# Tuning a nanobody against a cupin domain

The target was a cupin type-2 domain-containing protein from leotiomyceta, possibly a single domain of it.

Target sequence: MPTLTTTIPLTSLTYTIPSLNHTITLHLPNSSKHSAHLPPNSTHRILEIPLGSHWQPGAHWHEEHTEYIKILQGTAKVWINGRVRVLGEGEEVVFERRDVHNFCRAEIDGGEVLVVEEWTDREDGSKQVFFRNAFSLVRDTEKLGGLLWAFLRFFYLCSYRDNLLVFGPLCLPFWAQRFVTGVVFGVVRVVGRFAGWRSWYEEYTPVRLREVAEGRKKNL

Starting nanobody, numbered sequentially: QVKLEESGGGLVQAGRSLRLSCAASEHLDRFPIMGWFRQAPGKERESVAVIYRKGGSTSYADSVKGRFTISRDNAKKTLYLQMNSLKPEDTAVYYCAAIGFKTGISVSWGQGTQVTVSS

Computed backbone of the complex, before any changes:
């Protein structure tokens, strides 16, 4: 019997990890109520990080897509390849392919709620598959056996979804970071295959996105 | 809760201009984003033009780029939409909206004003 909680009907996914003081809400572009300022059929996502939250995606990079963010409210601290910028409302940044990057609230307890619009140069649905599955896994932490197991499944997901996490010290050159990540993801993939883990879940993935989730060439 | 009241709609001949106004009950600086939306009969409501609080940047639907201009007057608490070179396809109910992020994304709508463009 599957124990995962479906999130397909939801247009907003919130999770909290109290031990890390992480709280974040993801708003998906399903209706005008949640992304009213965007054109119809926009694939842009909205991230909402409340006061007091230490949430960050963690240092990572992408091999196959470029990522964009725009600050809609509040102030973010952004890291790109060891350089730090503070971005306020109306400012944008580009995370190019193979840029090691991260971001968080610039002020944890001060200012306004941080609201960030996020999109990529590959709006074929693949990033929505990632976000739906990633957020839903963390929301299912108790069913997955606790936070350690939720993070290991998240690492397994990332290894297939062009989200290359940094596991080594940030001072390492990029080629060394790629090597360390390759080793960690290799181990995680072996463990996950024996455990029956997937790179996407039917409980989290609307039917319209499942061809994209499967990697989608007609020769499948 | 902000009250928004649109005005300036009506019947107009194709090729002419019309300016919509939206009076707000609160200072416009309370809203990171304000905008104009429209809904034609049998269609979904769509974004026409938005203006951001900081920097005053704007974004427009492709169908109205170059013809419509959004602006605001903070002293008068009023949002404007200047609509030039009107086409029959612009016929719709036009809504003013204020978008806030205080407790999640919230949208406050006006009651709408009808714009009808005759050929």
């Amino acid at each position: 019997m599957p124990t995962l909680t479906t999130t397909i009907p939801l247009t907003s996914l919130t999770y909290t990890i109290p031990s890390l003081n992480h709280t974040i809400t993801l708003h998906l572009p399903n209706s005008s109520k949640h992304s009213a300022h965007l054109p119809p059929n926009s694939t842009h996502r909205i991230l909402e990080i409340p006061l007091g939250s230490h949430w960050q995606p963690g240092a990572h990079w992408h091999e196959e897509h470029t990522e964009y963010i725009k600050i809609l409210q509040g102030t973010a601290k952004v890291w790109i390849n060891g350089r730090v910028r503070v971005l306020g409302e109306g400012e944008e940044v580009v995370f190019e392919r193979r840029d090691v990057h991260n971001f968080c609230r610039a002020e944890i307890d001060g200012g306004e709620v941080l609201v960030v619009e996020e999109w990529t140069d590959r709006e074929d649905g693949s990033k929505q598959v990632f976000f739906r599955n990633a957020f839903s896994l963390v929301r299912d932490t108790e069913k997955l056996g606790g936070l350690l197991w939720a993070f290991l499944r998240f690492f397994y997901l990332c290894s297939y979804r062009d989200n290359l996490l940094v596991f080594g010290p940030l001072c390492l050159p990029f080629w060394a970071q790629r090597f360390v990540t390759g080793v960690v993801f290799g181990v995680v993939r072996v463990v996950g295959r024996f455990a029956g883990w997937r790179s996407w879940y039917e409980e989290y993935t609307p039917v319209r996105l499942r061809e994209v989730a499967e990697g989608r060439k007609k020769n499948l | 809760q902000v009250k928004l009241e649109e005005s300036g709609g009506g019947l107009v001949q194709a090729g002419r201009s019309l300016r919509l106004s939206c009076a707000a009950s609160e200072h416009l600086d309370r809203f990171p984003i304000m905008g104009w939306f429209r809904q034609a009969p049998g269609k979904e409501r769509e974004s026409v033009a938005v203006i951001y609080r900081k920097g005053g940047s704007t974004s427009y639907a492709d169908s109205v780029k170059g013809r419509f201009t959004i602006s605001r007057d903070n002293a008068k608490k009023t949002l404007y939409l200047q609509m030039n070179s009107l086409k029959p396809e612009d016929t719709a109910v036009y809504y003013c909206a204020a978008i806030g992020f205080k407790t999640g994304i919230s949208v406050s709508w006006g009651q709408g004003t009808q714009v009808t463009v005759s050929s």

All structures and binding changes here were predicted computationally, and none was measured.

## CDR1 and CDR3 against the target's strands

The first variant changed the binder's P to T at position 32 and I to F at position 105. P32 had only grazed target L72, Q73 and E89, while I105 lay against target H27, H34 and I46. The variant was predicted to stick better than the starting design and became the parent sequence.

T32 rested on target L72 and hydrogen-bonded to Q73. F105 kept target H27 and gained a backbone hydrogen bond with E48. Either bond may have helped, but the whole binder also shifted, bringing its S47 and V50 onto target P40.

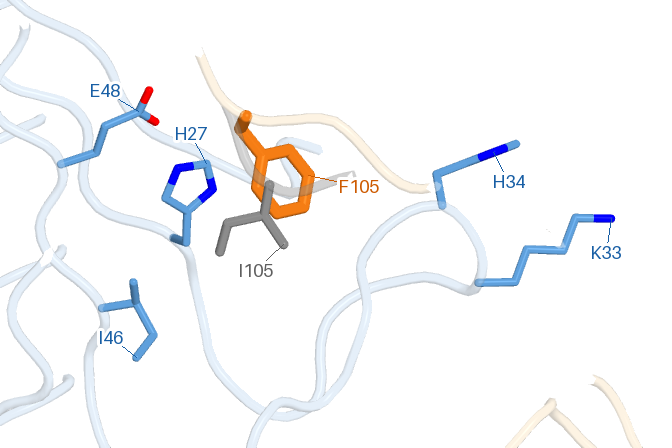
I to F at position 105, with the old side chain gray, the new one orange, and target residues including H27, H34, I46 and E48 blue. In every panel, a dashed line is a polar contact in that particular model; the text follows the consensus of the predictions, so the two can differ.

Next came I to L at position 33 and S to Q at position 59. I33 had brushed target L72, and S59 target P39 and P40. In silico, this looked like a downgrade. No reliable binding arrangement emerged, and such light contacts did not explain the loss.

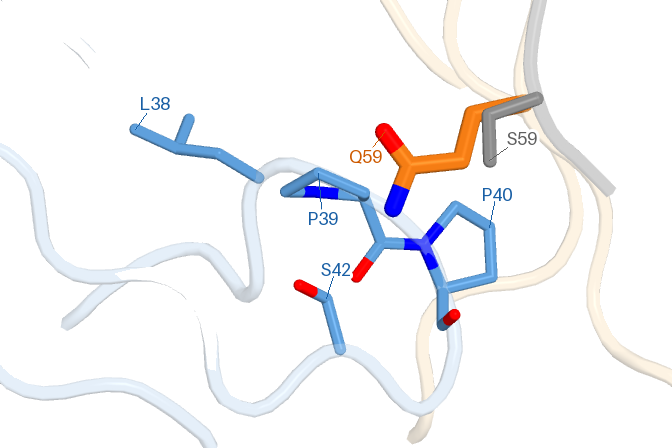
S to Q at position 59, overlaid on the parent pose near target P39 and P40.

Another variant paired T to Q at position 32 with F to Y at position 101. T32 had engaged target L72 and Q73, and F101 sat against target H27, E48 and V115. Predicted affinity declined sharply, leaving no trustworthy pose. The longer glutamine may have overshot Q73, or the added hydroxyl may have been costly to bury.

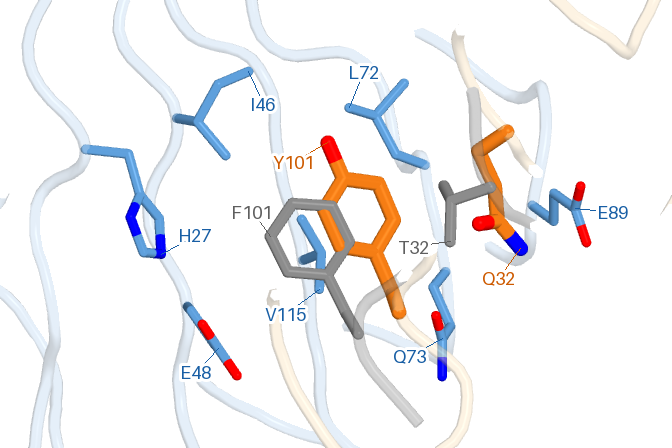
F to Y at position 101 and T to Q at position 32, with target H27, E48, L72, Q73 and V115.

## CDR2 around target L72 and E117

Y to H at position 52 came with G to Y at position 104. Y52 had leaned on target L72 and hydrogen-bonded to E117, while G104 skimmed target E48. With these substitutions, the target was expected to be held far more weakly. The pose was uncertain, but histidine may have fallen short of E117, and tyrosine may not have fitted where glycine had.

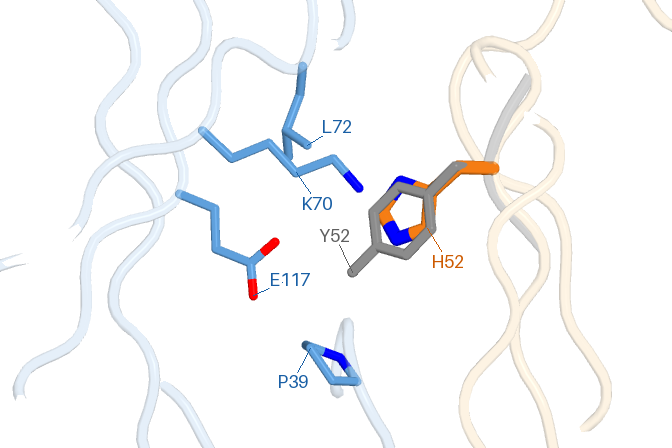
Y to H at position 52, overlaid on the parent pose near target K70, L72 and E117.

Y to N at position 52 was then tried with S to W at position 57. Y52 had contacted target L72 and E117, and S57 had hydrogen-bonded to target K70. This binder was modelled as sticking much worse than the parent sequence and could not be placed reliably. A short asparagine and a bulky tryptophan plausibly sacrificed both polar contacts.

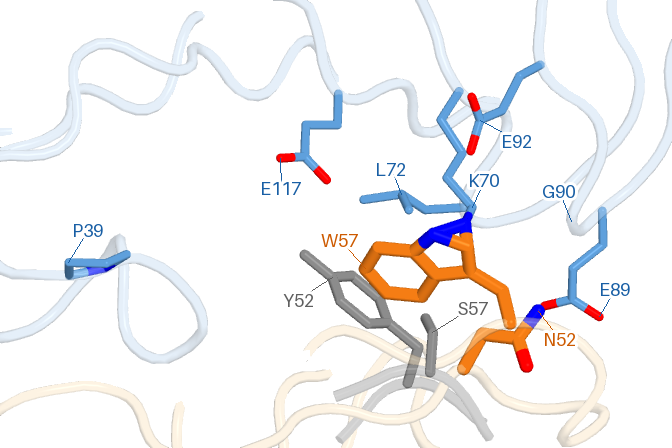
S to W at position 57 and Y to N at position 52, with target K70, L72 and E117.

The next variant combined Y to L at position 52 with S to D at position 59, replacing the partner of target L72 and E117 and a serine close to target P39 and P40. Computationally, it looked like a major downgrade, with no settled pose. Leucine's side chain cannot hydrogen-bond to E117, a likely cost, though aspartate may have contributed.

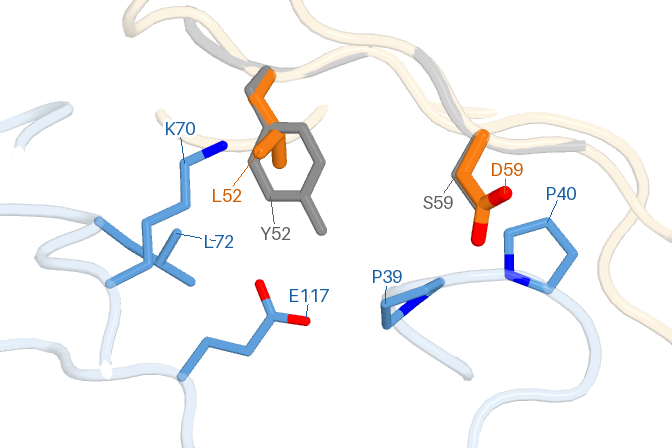
Y to L at position 52 and S to D at position 59, overlaid on the parent pose near target P39, P40, L72 and E117.

## CDR3 around target H27 and A36

I to K at position 99 accompanied F to Y at position 105. I99 had touched target A36, while F105 met target H27 and shared a backbone hydrogen bond with E48. Computed affinity fell steeply, and the new contacts could not be read. A charge and a hydroxyl may have been unwelcome where nonpolar groups had packed.

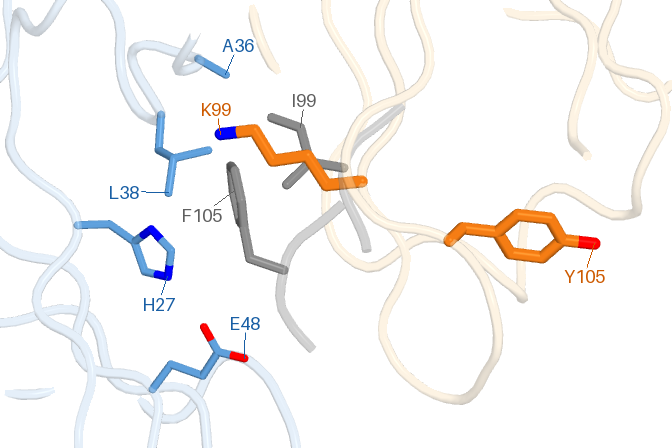
F to Y at position 105 and I to K at position 99, overlaid on the parent pose near target H27, A36 and E48.

The same partners of target A36, H27 and E48 then changed differently: I to T at position 99 and F to L at position 105. The predicted hold on the target became much weaker, without a dependable structure. Losing the aromatic ring beside H27 was one possible cause, inseparable here from the threonine's effect.

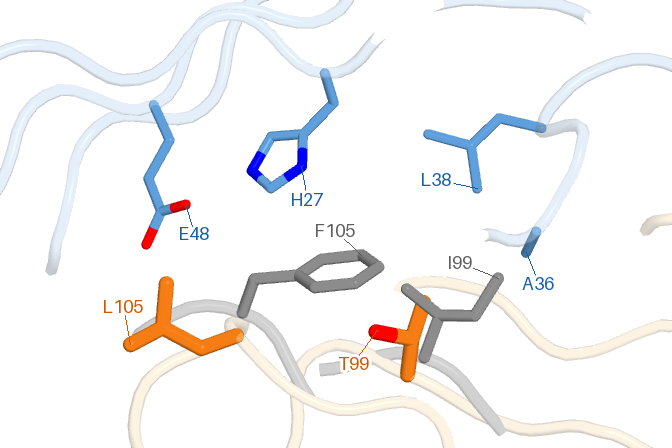
F to L at position 105 and I to T at position 99, overlaid on the parent pose near target H27, A36 and E48.

## Target E89 and the surrounding surface

T to P at position 32 restored the starting residue, alongside K to R at position 54. T32 had engaged target L72 and Q73, and K54 lay along target E89. The resulting binder was predicted to stick worse than the parent sequence.

R54 reached target E89 and G90, but P32 made only glancing contact and lost the bond to Q73. Binder R53 also lost its salt bridge to target E112, and binder F101 its contact with target E48. This suggested that threonine's hydroxyl was useful, without isolating it.

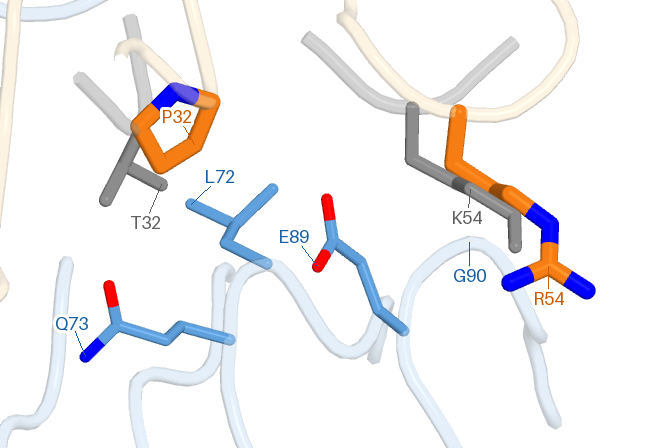
K to R at position 54 and T to P at position 32, with target L72, Q73, E89 and G90.

S to F at position 59 was paired with F to L at position 101. S59 had hovered by target P39 and P40, whereas F101 pressed against target H27, E48 and V115. In silico, this was a large downgrade with no clear pose. Leucine probably covered less of that patch than the ring had, although crowding at position 59 was also possible.

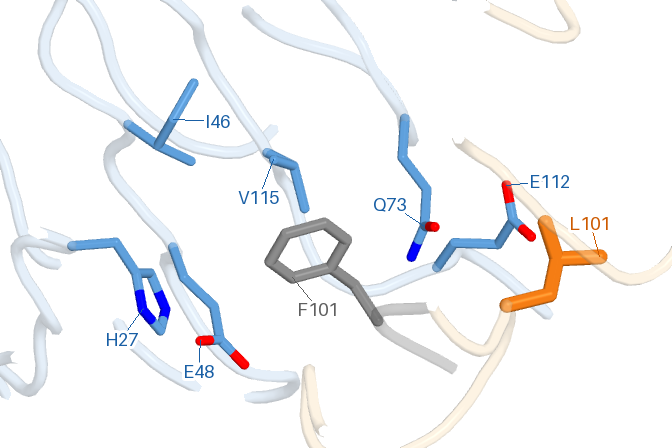
F to L at position 101, overlaid on the parent pose near target H27, E48 and V115.

Then came K to L at position 54 and I to V at position 99, whose original residues touched target E89 and A36, respectively. Modelled affinity dropped heavily, and the binding arrangement was unresolved. Removing a positive charge beside E89 offered one explanation, but valine was never tested alone.

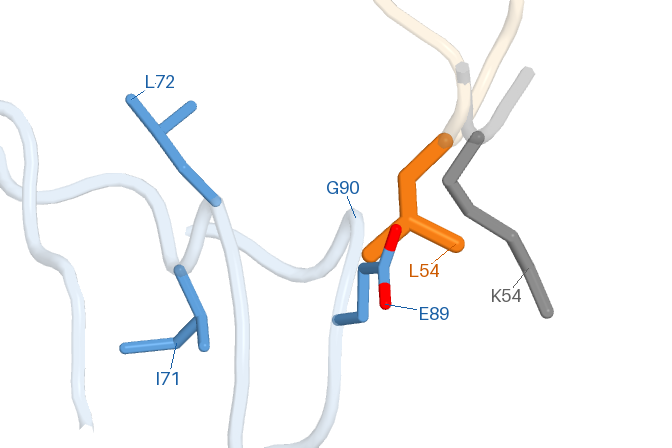
K to L at position 54, overlaid on the parent pose near target E89 and G90.

Y to L at position 52 returned with K to G at position 54. Y52 had met target L72 and E117, and K54 target E89. This variant was expected to hold the target far more weakly and gave no credible pose. It presumably left both glutamates with poorer partners.

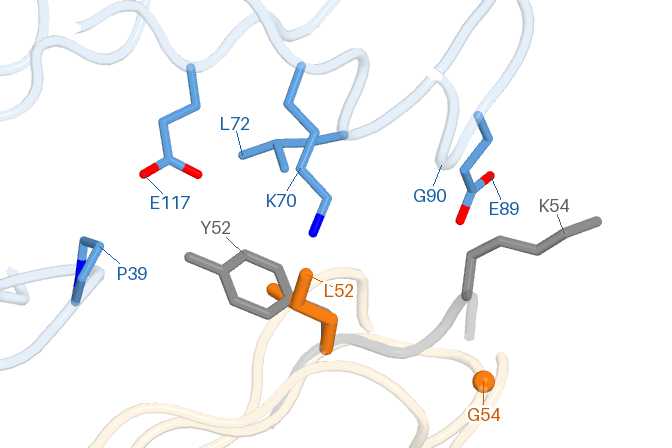
Y to L at position 52 and K to G at position 54, overlaid on the parent pose near target L72, E89 and E117.

Y to R at position 52 came with T to K at position 103. Y52 had contacted target L72 and E117, while T103 had no consistent partner. This binder was predicted to stick better than the parent sequence, and both substitutions were carried forward.

R52 still lay on target L72 and now formed a salt bridge with E117. K103 made no lasting contact, and binder R53 lost some packing against target E89 while salt-bridging to it. Arginine seemed the likelier contributor, since its long side chain could serve both the leucine and the glutamate, though a longer-range effect of K103 remained possible.

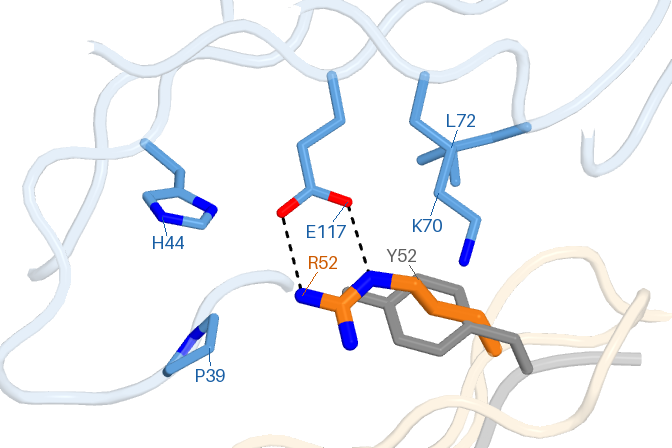
Y to R at position 52, with target K70, L72 and E117.

## The target's glutamates and histidines

R to D at position 53 was combined with F to P at position 105. R53 had formed salt bridges with target E89 and E112. F105 had rested on target H27 and H37, with a backbone hydrogen bond to E48. Computationally, this looked like a severe downgrade, and no pose could be trusted. Aspartate likely repelled the glutamates, while proline removed both the aromatic ring and the backbone NH.

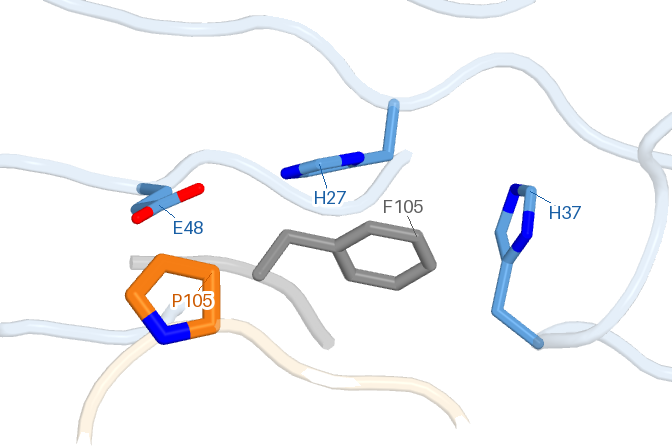
F to P at position 105, overlaid on the parent pose near target H27, H37 and E48.

Another variant carried F to L at position 101 and F to Y at position 105. F101 had covered target H27, I46, E48 and V115, and F105 had engaged target H27, H37 and E48. Predicted affinity declined greatly, with the binder's placement uncertain. Each substitution had already fared badly with another partner, supporting an inferred preference for phenylalanine at both sites.

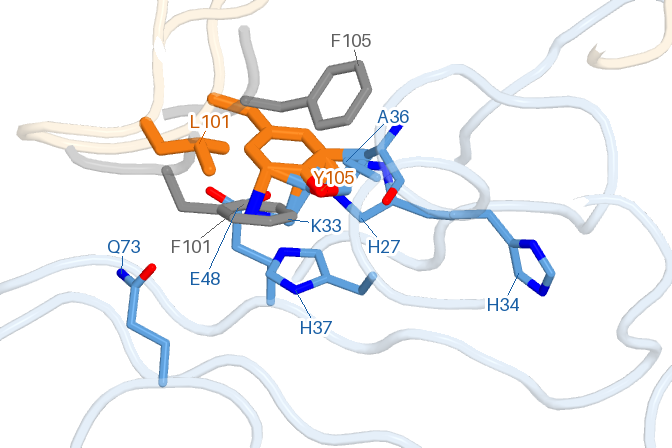
F to Y at position 105 and F to L at position 101, with target H27, H37 and E48.

I to A at position 99 was tried with G to Q at position 100. I99 had touched target A36 and H37, and G100 had no stable contact. With this pair, the target was expected to be held more tightly, so the variant became the parent sequence.

A99 kept target H37, Q100 found no steady partner, and binder F101 gained contact with H37. The smaller alanine may have made room for that ring, or replacing glycine may have steadied the loop.

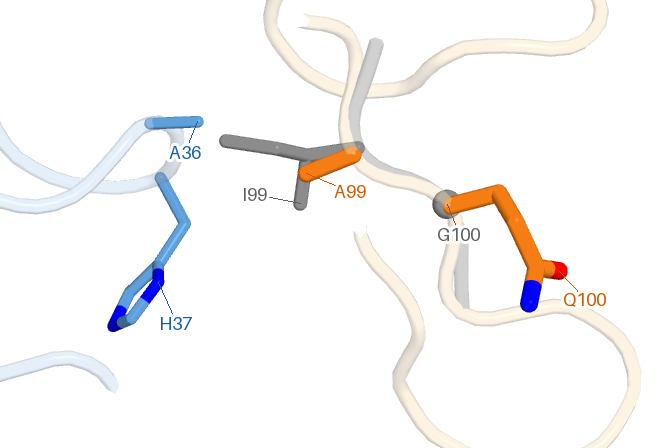
I to A at position 99 and G to Q at position 100, with target A36 and H37.

R to H at position 53 was paired with K to Y at position 54. R53 had bridged target E89 and E112, while K54 lay against target E89 and G90 with a backbone hydrogen bond to E89. This binder was modelled as sticking far worse than the parent sequence.

H53 had no persistent contact, and Y54 retained only packing against target E89. The pose shifted, and binder I33, F101 and F105 all lost target H37. The two positive charges had probably helped position the whole nanobody.

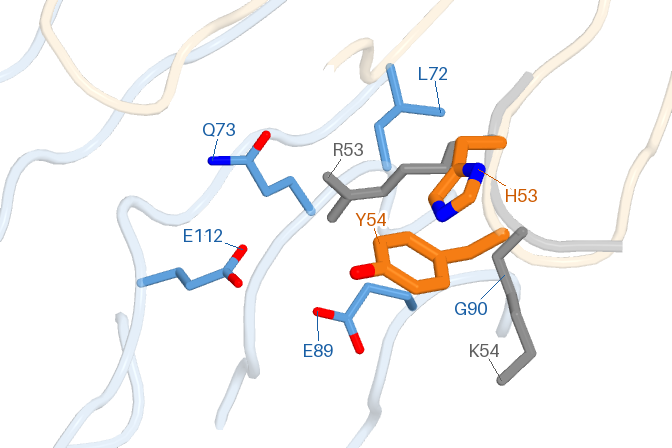
K to Y at position 54 and R to H at position 53, with target E89, G90 and E112.

## The interface as a whole

The best design overall was the variant that introduced A99 and Q100, on top of T32, F105, R52 and K103. It was predicted to bind far better than the starting nanobody, with a confidently modelled interface.

Final sequence: QVKLEESGGGLVQAGRSLRLSCAASEHLDRFTIMGWFRQAPGKERESVAVIRRKGGSTSYADSVKGRFTISRDNAKKTLYLQMNSLKPEDTAVYYCAAAQFKKGFSVSWGQGTQVTVSS

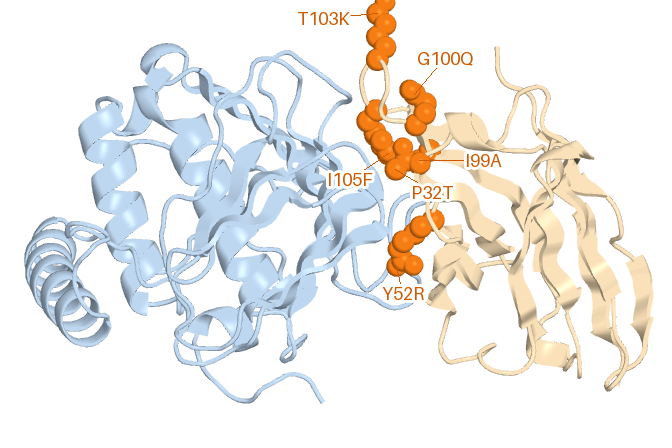
The final complex, with the target pale blue, the binder pale orange, and side chains that differ from the start as orange spheres.

The predictions favored a positively charged CDR2 facing the target's glutamates: binder R52 on target L72 and E117, binder R53 between target E89 and E112, and binder K54 along target E89 and G90. They also favored phenylalanines at binder positions 101 and 105 against target H27 and H37, and a small hydrogen-bonding threonine at position 32 for target Q73. Alanine sufficed at position 99 alongside Q100. Binder I33, F37, S47, V50 and V107 supplied further packing on the target loop from S35 to P40.

Because substitutions always came in pairs, each single-position preference remained an inference. With that limit, the predictions argued against shorter neutral residues at binder position 52, removing the charges at 53 and 54, a bulky replacement for S57, and exchanging either CDR3 phenylalanine for leucine or tyrosine.